Interviewer: The target is transcription-repair coupling factor, possibly just one domain of it: MSYTYLTAQQLAEKIQYDARTIRNQMKDSIFIEGVHYIRPFGGRKILFVWERIETEMLKFTGLSMDALQ

The starting binder is a nanobody: QVQLVESGGGSVQAGGSLRLSCAASGSLSDFKALAWFRQAPGKGREGVAVIFGKPYYRDAVKGRFTISQDNAKNTLYLQMNSLKPEDTAMYYCAAIKELNFLSGRRGTGAYDYWGQGTQVTVSS

How does it sit?

Designer: No binder here has been made or assayed, so structures and binding effects alike are predictions. Numbering runs sequentially along each chain, without an antibody scheme. The binder's CDR3 gathers around the target's F60 and reaches I15, Y17 and I30. CDR2 lies along the target's E54, M57, L58 and L63, while CDR1 touches its Q16.

Interviewer: Take the mutant L99W/G104R, both swaps in CDR3. L99 rests against the target's Y17 and F60, and G104 has no lasting contact.

Designer: Predicted affinity is much higher, and this becomes the baseline. W99 keeps those neighbours, adds the target's M57 and T61, and hydrogen-bonds to its I15 backbone. The larger ring probably fills the site better. R104 finds no stable partner, though the pair's effects cannot be separated.

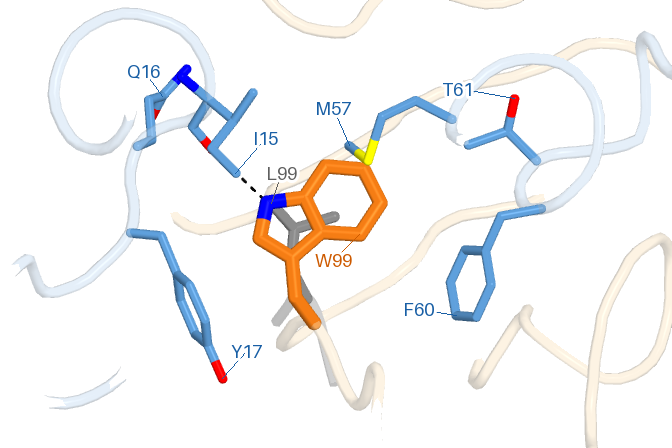
L99W beside the target's I15, Y17, M57 and F60, with the old side chain gray, the new one orange and target residues blue. Each close-up shows one of several predicted models, with close polar atoms joined by dashes; the text follows the consensus of the predictions, so the two can differ.

Interviewer: What about L102K/R106Y? L102 touches the target's Q25, D28 and S29. R106 meets its F60 and forms a salt bridge with E56.

Designer: Predicted binding is improved, so both swaps join the baseline. K102 hydrogen-bonds to the target's backbone at N24 and K27. Y106 hydrogen-bonds to E56 and lies against I30, K59 and F60, and R104 now reaches the target's S29. Lysine may suit exposed carbonyls, and tyrosine a partly polar, partly greasy patch.

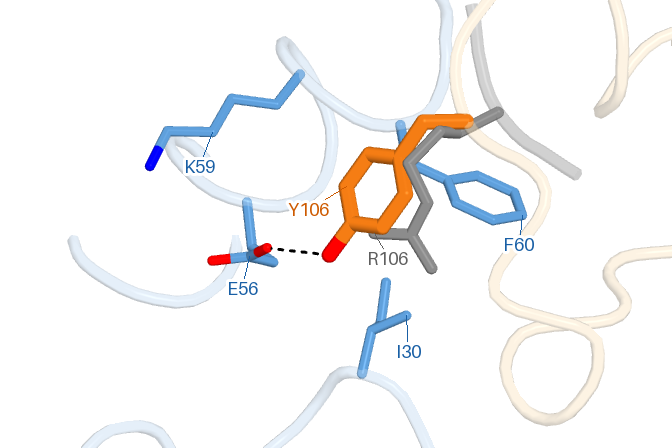
R106Y with the target's I30, E56, K59 and F60.

Interviewer: In F31L/Y57M, the binder's F31 in CDR1 grazes the target's Q16, and Y57 in CDR2 grazes its L63 and A67.

Designer: The pair is predicted to be tolerated, without gain, and the baseline stays. Both replacements remain peripheral, which probably explains it. A new salt bridge from the binder's K54 to the target's E54 brings no evident net benefit.

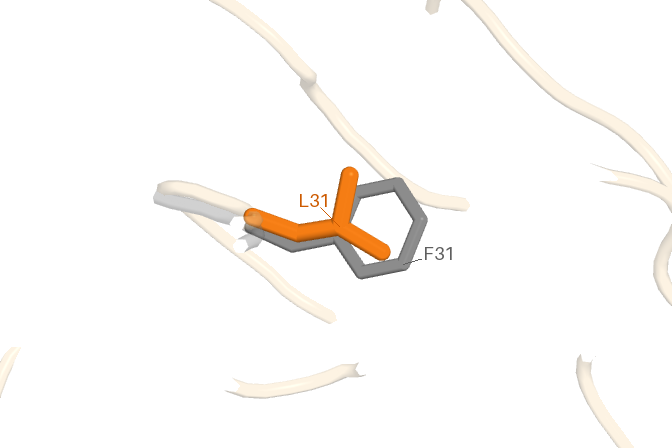
F31L, with no target residue near enough to draw.

Interviewer: And Y57F/R58T? Both CDR2 residues brush the target's L63 and A67, and R58 also its S64.

Designer: Predicted affinity is essentially unchanged, so neither is kept. The new side chains only skim L63, suggesting this edge contributes little.

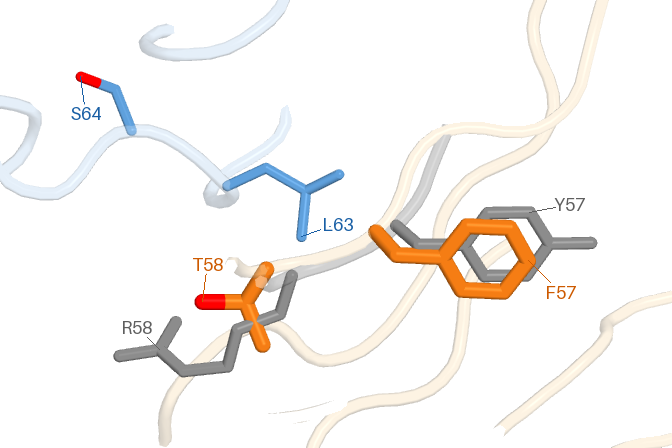
Y57F/R58T near the target's L63 and S64.

Interviewer: Consider G53R/Y106E. G53, in CDR2, hardly reaches the target's K14, while Y106 spans its I30, E56, K59 and F60.

Designer: Predicted binding is reduced, and the baseline holds. R53 gains the target's W50 and a salt bridge to E54, but sits near the positive K14. E106 retains only F60 and approaches the negative E56. Either repulsion could contribute, as could the missing ring.

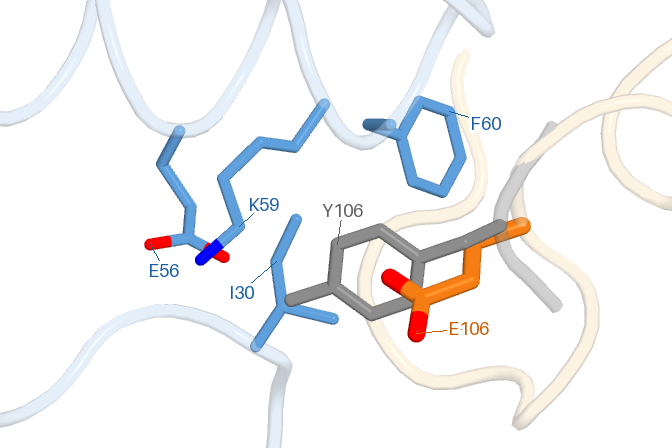
Y106E with the target's I30, E56, K59 and F60.

Interviewer: What does Y56I do alone? This CDR2 tyrosine hydrogen-bonds to the target's E54 and leans on L58.

Designer: It is predicted to be very damaging and is dropped. Isoleucine touches the target's L58 and L63 but loses E54, and the binder's F52 slips off L58 and T61. The site seems to need reach and a polar tip as well as hydrophobic bulk.

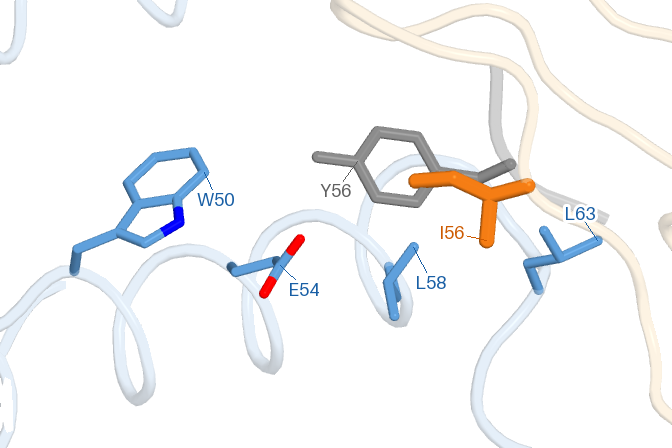
Y56I among the target's W50, E54, L58 and L63.

Interviewer: Y56R/Y106R replaces two tyrosines, which hydrogen-bond to the target's E54 and E56 respectively.

Designer: Predicted affinity is lower, so both tyrosines stay. R56 keeps the target's L58 and forms a salt bridge with E54, but R106 touches only F60, and R104 loses the target's S29 and I30. Thinner CDR3 contact may be the cause, though neither swap is isolated.

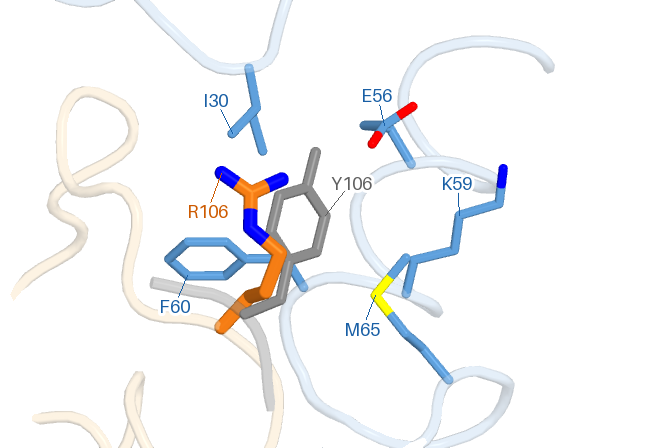
Y106R with the target's I30, E56, K59 and F60.

Interviewer: Then R58A/F101Y. R58 is marginal, near the target's L63. F101, in CDR3, nestles among its I15, I30, F31, M57 and F60, with a backbone hydrogen bond to I30.

Designer: This mutant's predicted binding is sharply reduced, and it is set aside. Y101 shifts toward the target's Y17, T21 and M26 and hydrogen-bonds to Q25, while K102 loses both backbone bonds. The hydroxyl may fit the greasy pocket poorly, although A58, still just brushing L63, cannot be excluded.

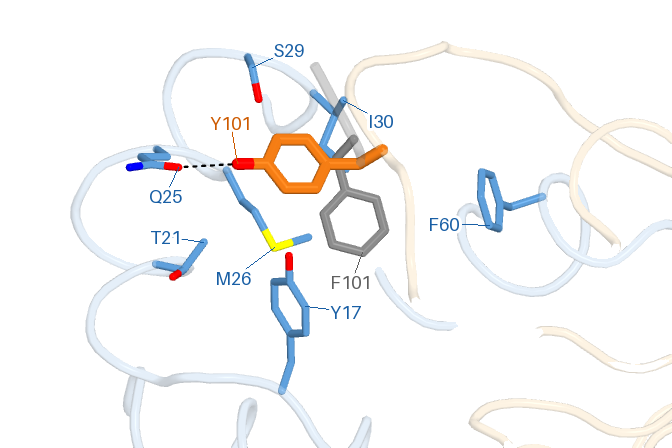
F101Y with the target's Y17, T21, Q25, M26 and I30.

Interviewer: How about K32P, in CDR1? The lysine hydrogen-bonds to the target's Q16 backbone.

Designer: That swap is predicted to be advantageous and enters the baseline. Proline rests against Q16 without the hydrogen bond, and the binder's E98 regains contact with the target's Y17. These contacts hardly explain the gain, but proline may stiffen the loop in a useful shape.

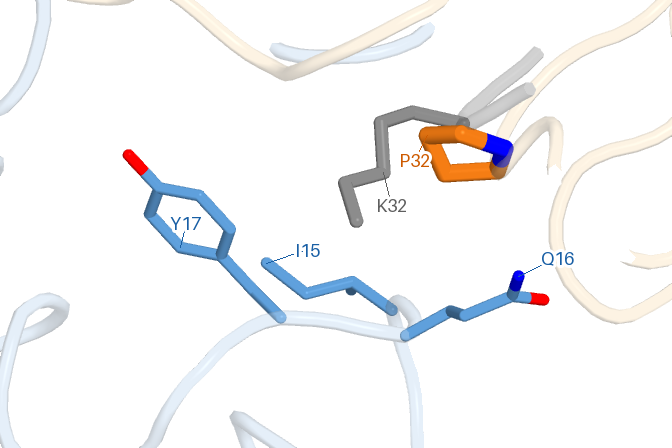
K32P beside the target's I15, Q16 and Y17.

Interviewer: In F101H/R104L, F101 occupies its hydrophobic pocket, and R104 lies on the target's S29 and I30, hydrogen-bonding to the S29 backbone.

Designer: Predicted affinity is far lower, leaving the baseline in place. No reliable binding arrangement emerges, so new contacts cannot be read. Histidine may be too polar for the pocket, and leucine's side chain cannot hydrogen-bond.

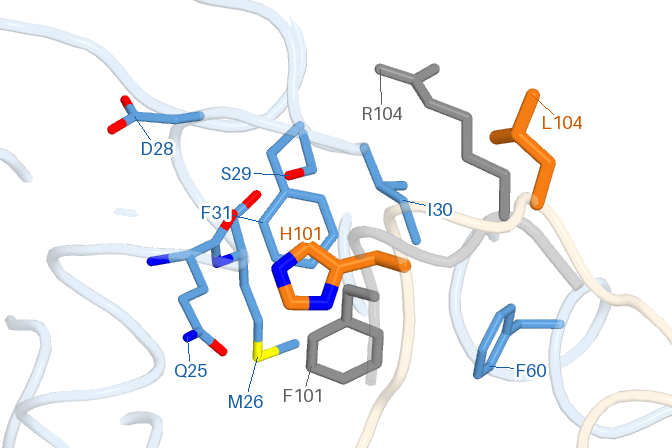
F101H/R104L with the target's Q25, S29, I30, F31 and F60.

Interviewer: What happens with S103Y? This CDR3 serine only skims the target's F60.

Designer: Predicted binding is reduced, so serine stays. The tyrosine finds no consistent partner, and K102 no longer lies against the target's N24. Extra bulk perhaps disturbs the loop.

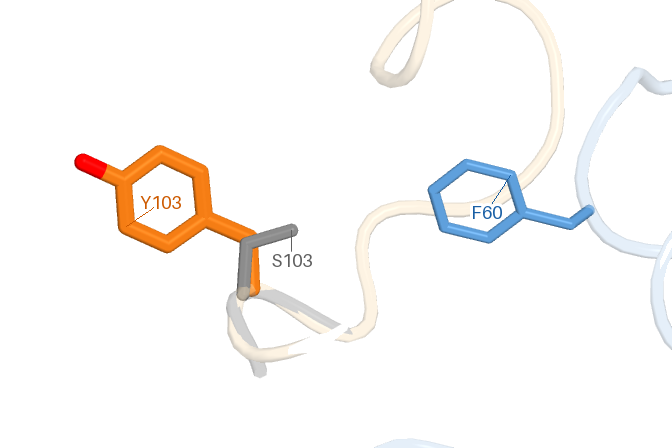
S103Y near the target's F60.

Interviewer: And F52V/S103Y, pairing that swap with one in CDR2? F52 covers the target's M57, L58 and T61.

Designer: The combination is predicted to be severely damaging and is not kept. V52 touches only the target's I15, and Y103 again has no partner. The drop exceeds that of S103Y alone, suggesting valine is too small for this patch.

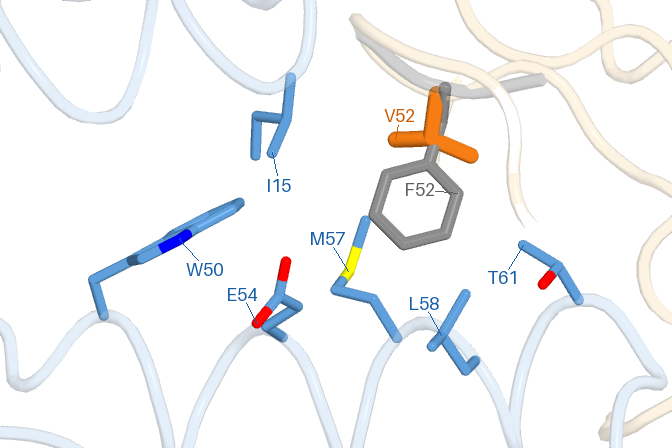
F52V with the target's I15, M57, L58 and T61.

Interviewer: F52Y/W99F keeps both positions aromatic. F52 covers that same patch, and W99 contacts the target's I15, Y17, M57, F60 and T61.

Designer: Predicted affinity is lower, and the baseline stands. Y52 trades the target's L58 for I15. F99 bonds through its backbone to Y17 and Q25 but loses T61 and I15, including the hydrogen bond to I15. CDR1 also leaves the target's Q16. Tryptophan's size and ring NH may be missed, though Y52 could share the blame.

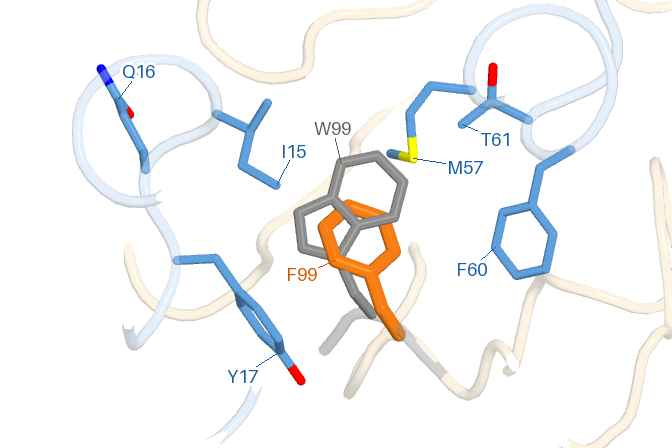
W99F with the target's I15, Y17, M57, F60 and T61.

Interviewer: What of Y106F/Y111K, both in CDR3? Y106 hydrogen-bonds to the target's E56, and Y111 rests on its T61 and bonds to that backbone.

Designer: Predicted binding is greatly reduced, so neither carries forward. The model cannot place this mutant with confidence. Both hydroxyls and one ring are gone, plausibly removing two anchors, but their shares are unknown.

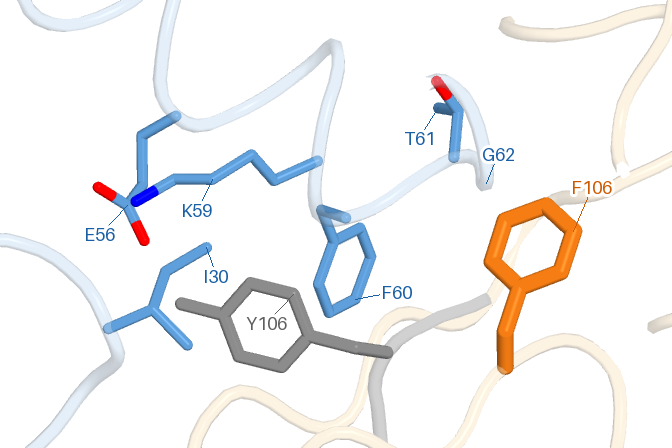
Y106F laid onto the earlier design's pose, with the target's I30, E56, K59 and F60.

Interviewer: Take F101Q by itself, at the pocket lined by the target's I15, I30, F31, M57 and F60.

Designer: Predicted affinity is much lower, and phenylalanine stays. The complex has no trustworthy pose. With the tyrosine and histidine mutants, this single swap suggests the pocket needs a nonpolar ring.

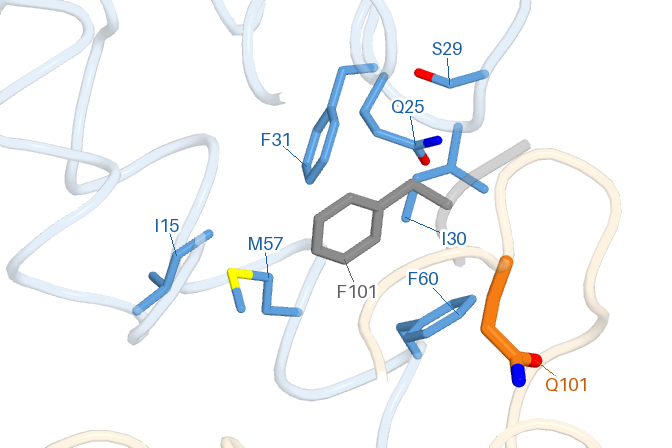
F101Q laid onto the earlier design's pose, with the target's I15, I30, F31, M57 and F60.

Interviewer: And G53Q, where the glycine scarcely meets the target's K14?

Designer: Predicted binding is about the same, and the baseline is retained. Q53 picks up the target's W50 while F52 loses T61, changes that may offset each other.

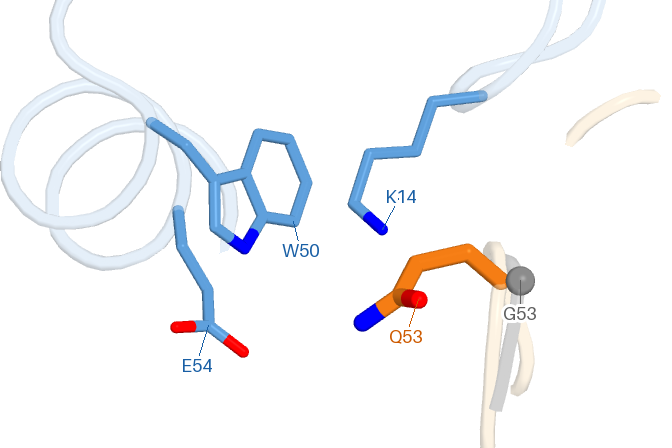
G53Q near the target's K14, W50 and E54.

Interviewer: In K102L/Y106P, K102 bonds to the target's N24 and K27 backbone, and Y106 contacts its I30, E56, K59 and F60.

Designer: Together they are predicted to be damaging, and are discarded. L102 returns to the target's Q25, D28 and S29 without those bonds, and P106 keeps only F60. Both losses probably matter, and proline may also constrain the loop.

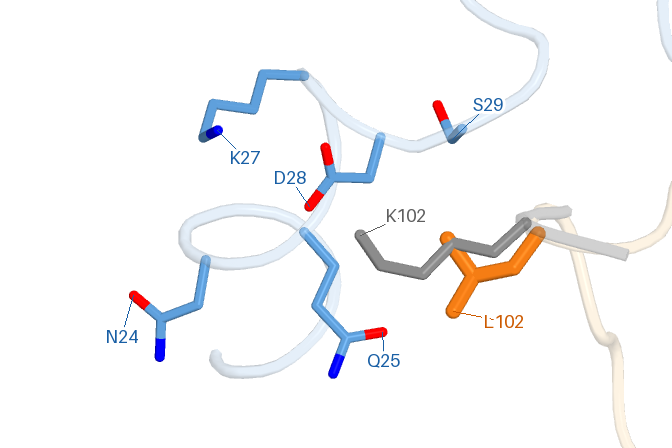
K102L with the target's N24, Q25, K27, D28 and S29.

Interviewer: Which design is best overall?

Designer: The one carrying K32P/L99W/L102K/G104R/R106Y, with a confidently modelled interface and much higher predicted affinity than the start: QVQLVESGGGSVQAGGSLRLSCAASGSLSDFPALAWFRQAPGKGREGVAVIFGKPYYRDAVKGRFTISQDNAKNTLYLQMNSLKPEDTAMYYCAAIKEWNFKSRRYGTGAYDYWGQGTQVTVSS

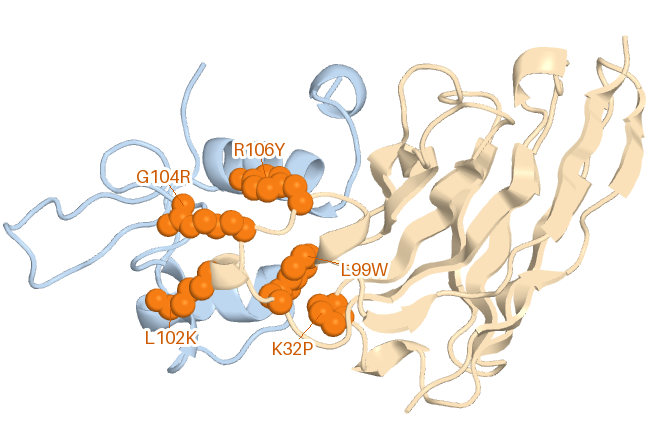
The whole final complex, target pale blue and binder pale orange, with side chains that differ from the start as orange spheres.

Interviewer: So what does this target want from a binder?

Designer: The predictions favor aromatic side chains over the target's hydrophobic surface around M57 and F60: phenylalanine at binder positions 101 and 52, and tryptophan at 99. They favor tyrosines at 56 and 106, pairing a ring with a hydrogen bond to the target's E54 and E56, and retaining Y111 against its T61. Lysine at 102 and arginine at 104 suit the target's exposed backbone from N24 to S29, and proline suits 32. Evidence for 99, 102, 104, 106 and 111 comes only from paired swaps.

Binder positions 31, 57 and 58 look permissive, and 53 accepts glutamine. The predictions argue against polar groups at 101, small aliphatic residues at 52 or 56, bulk at 103, and probably like charges beside the target's K14 or E56.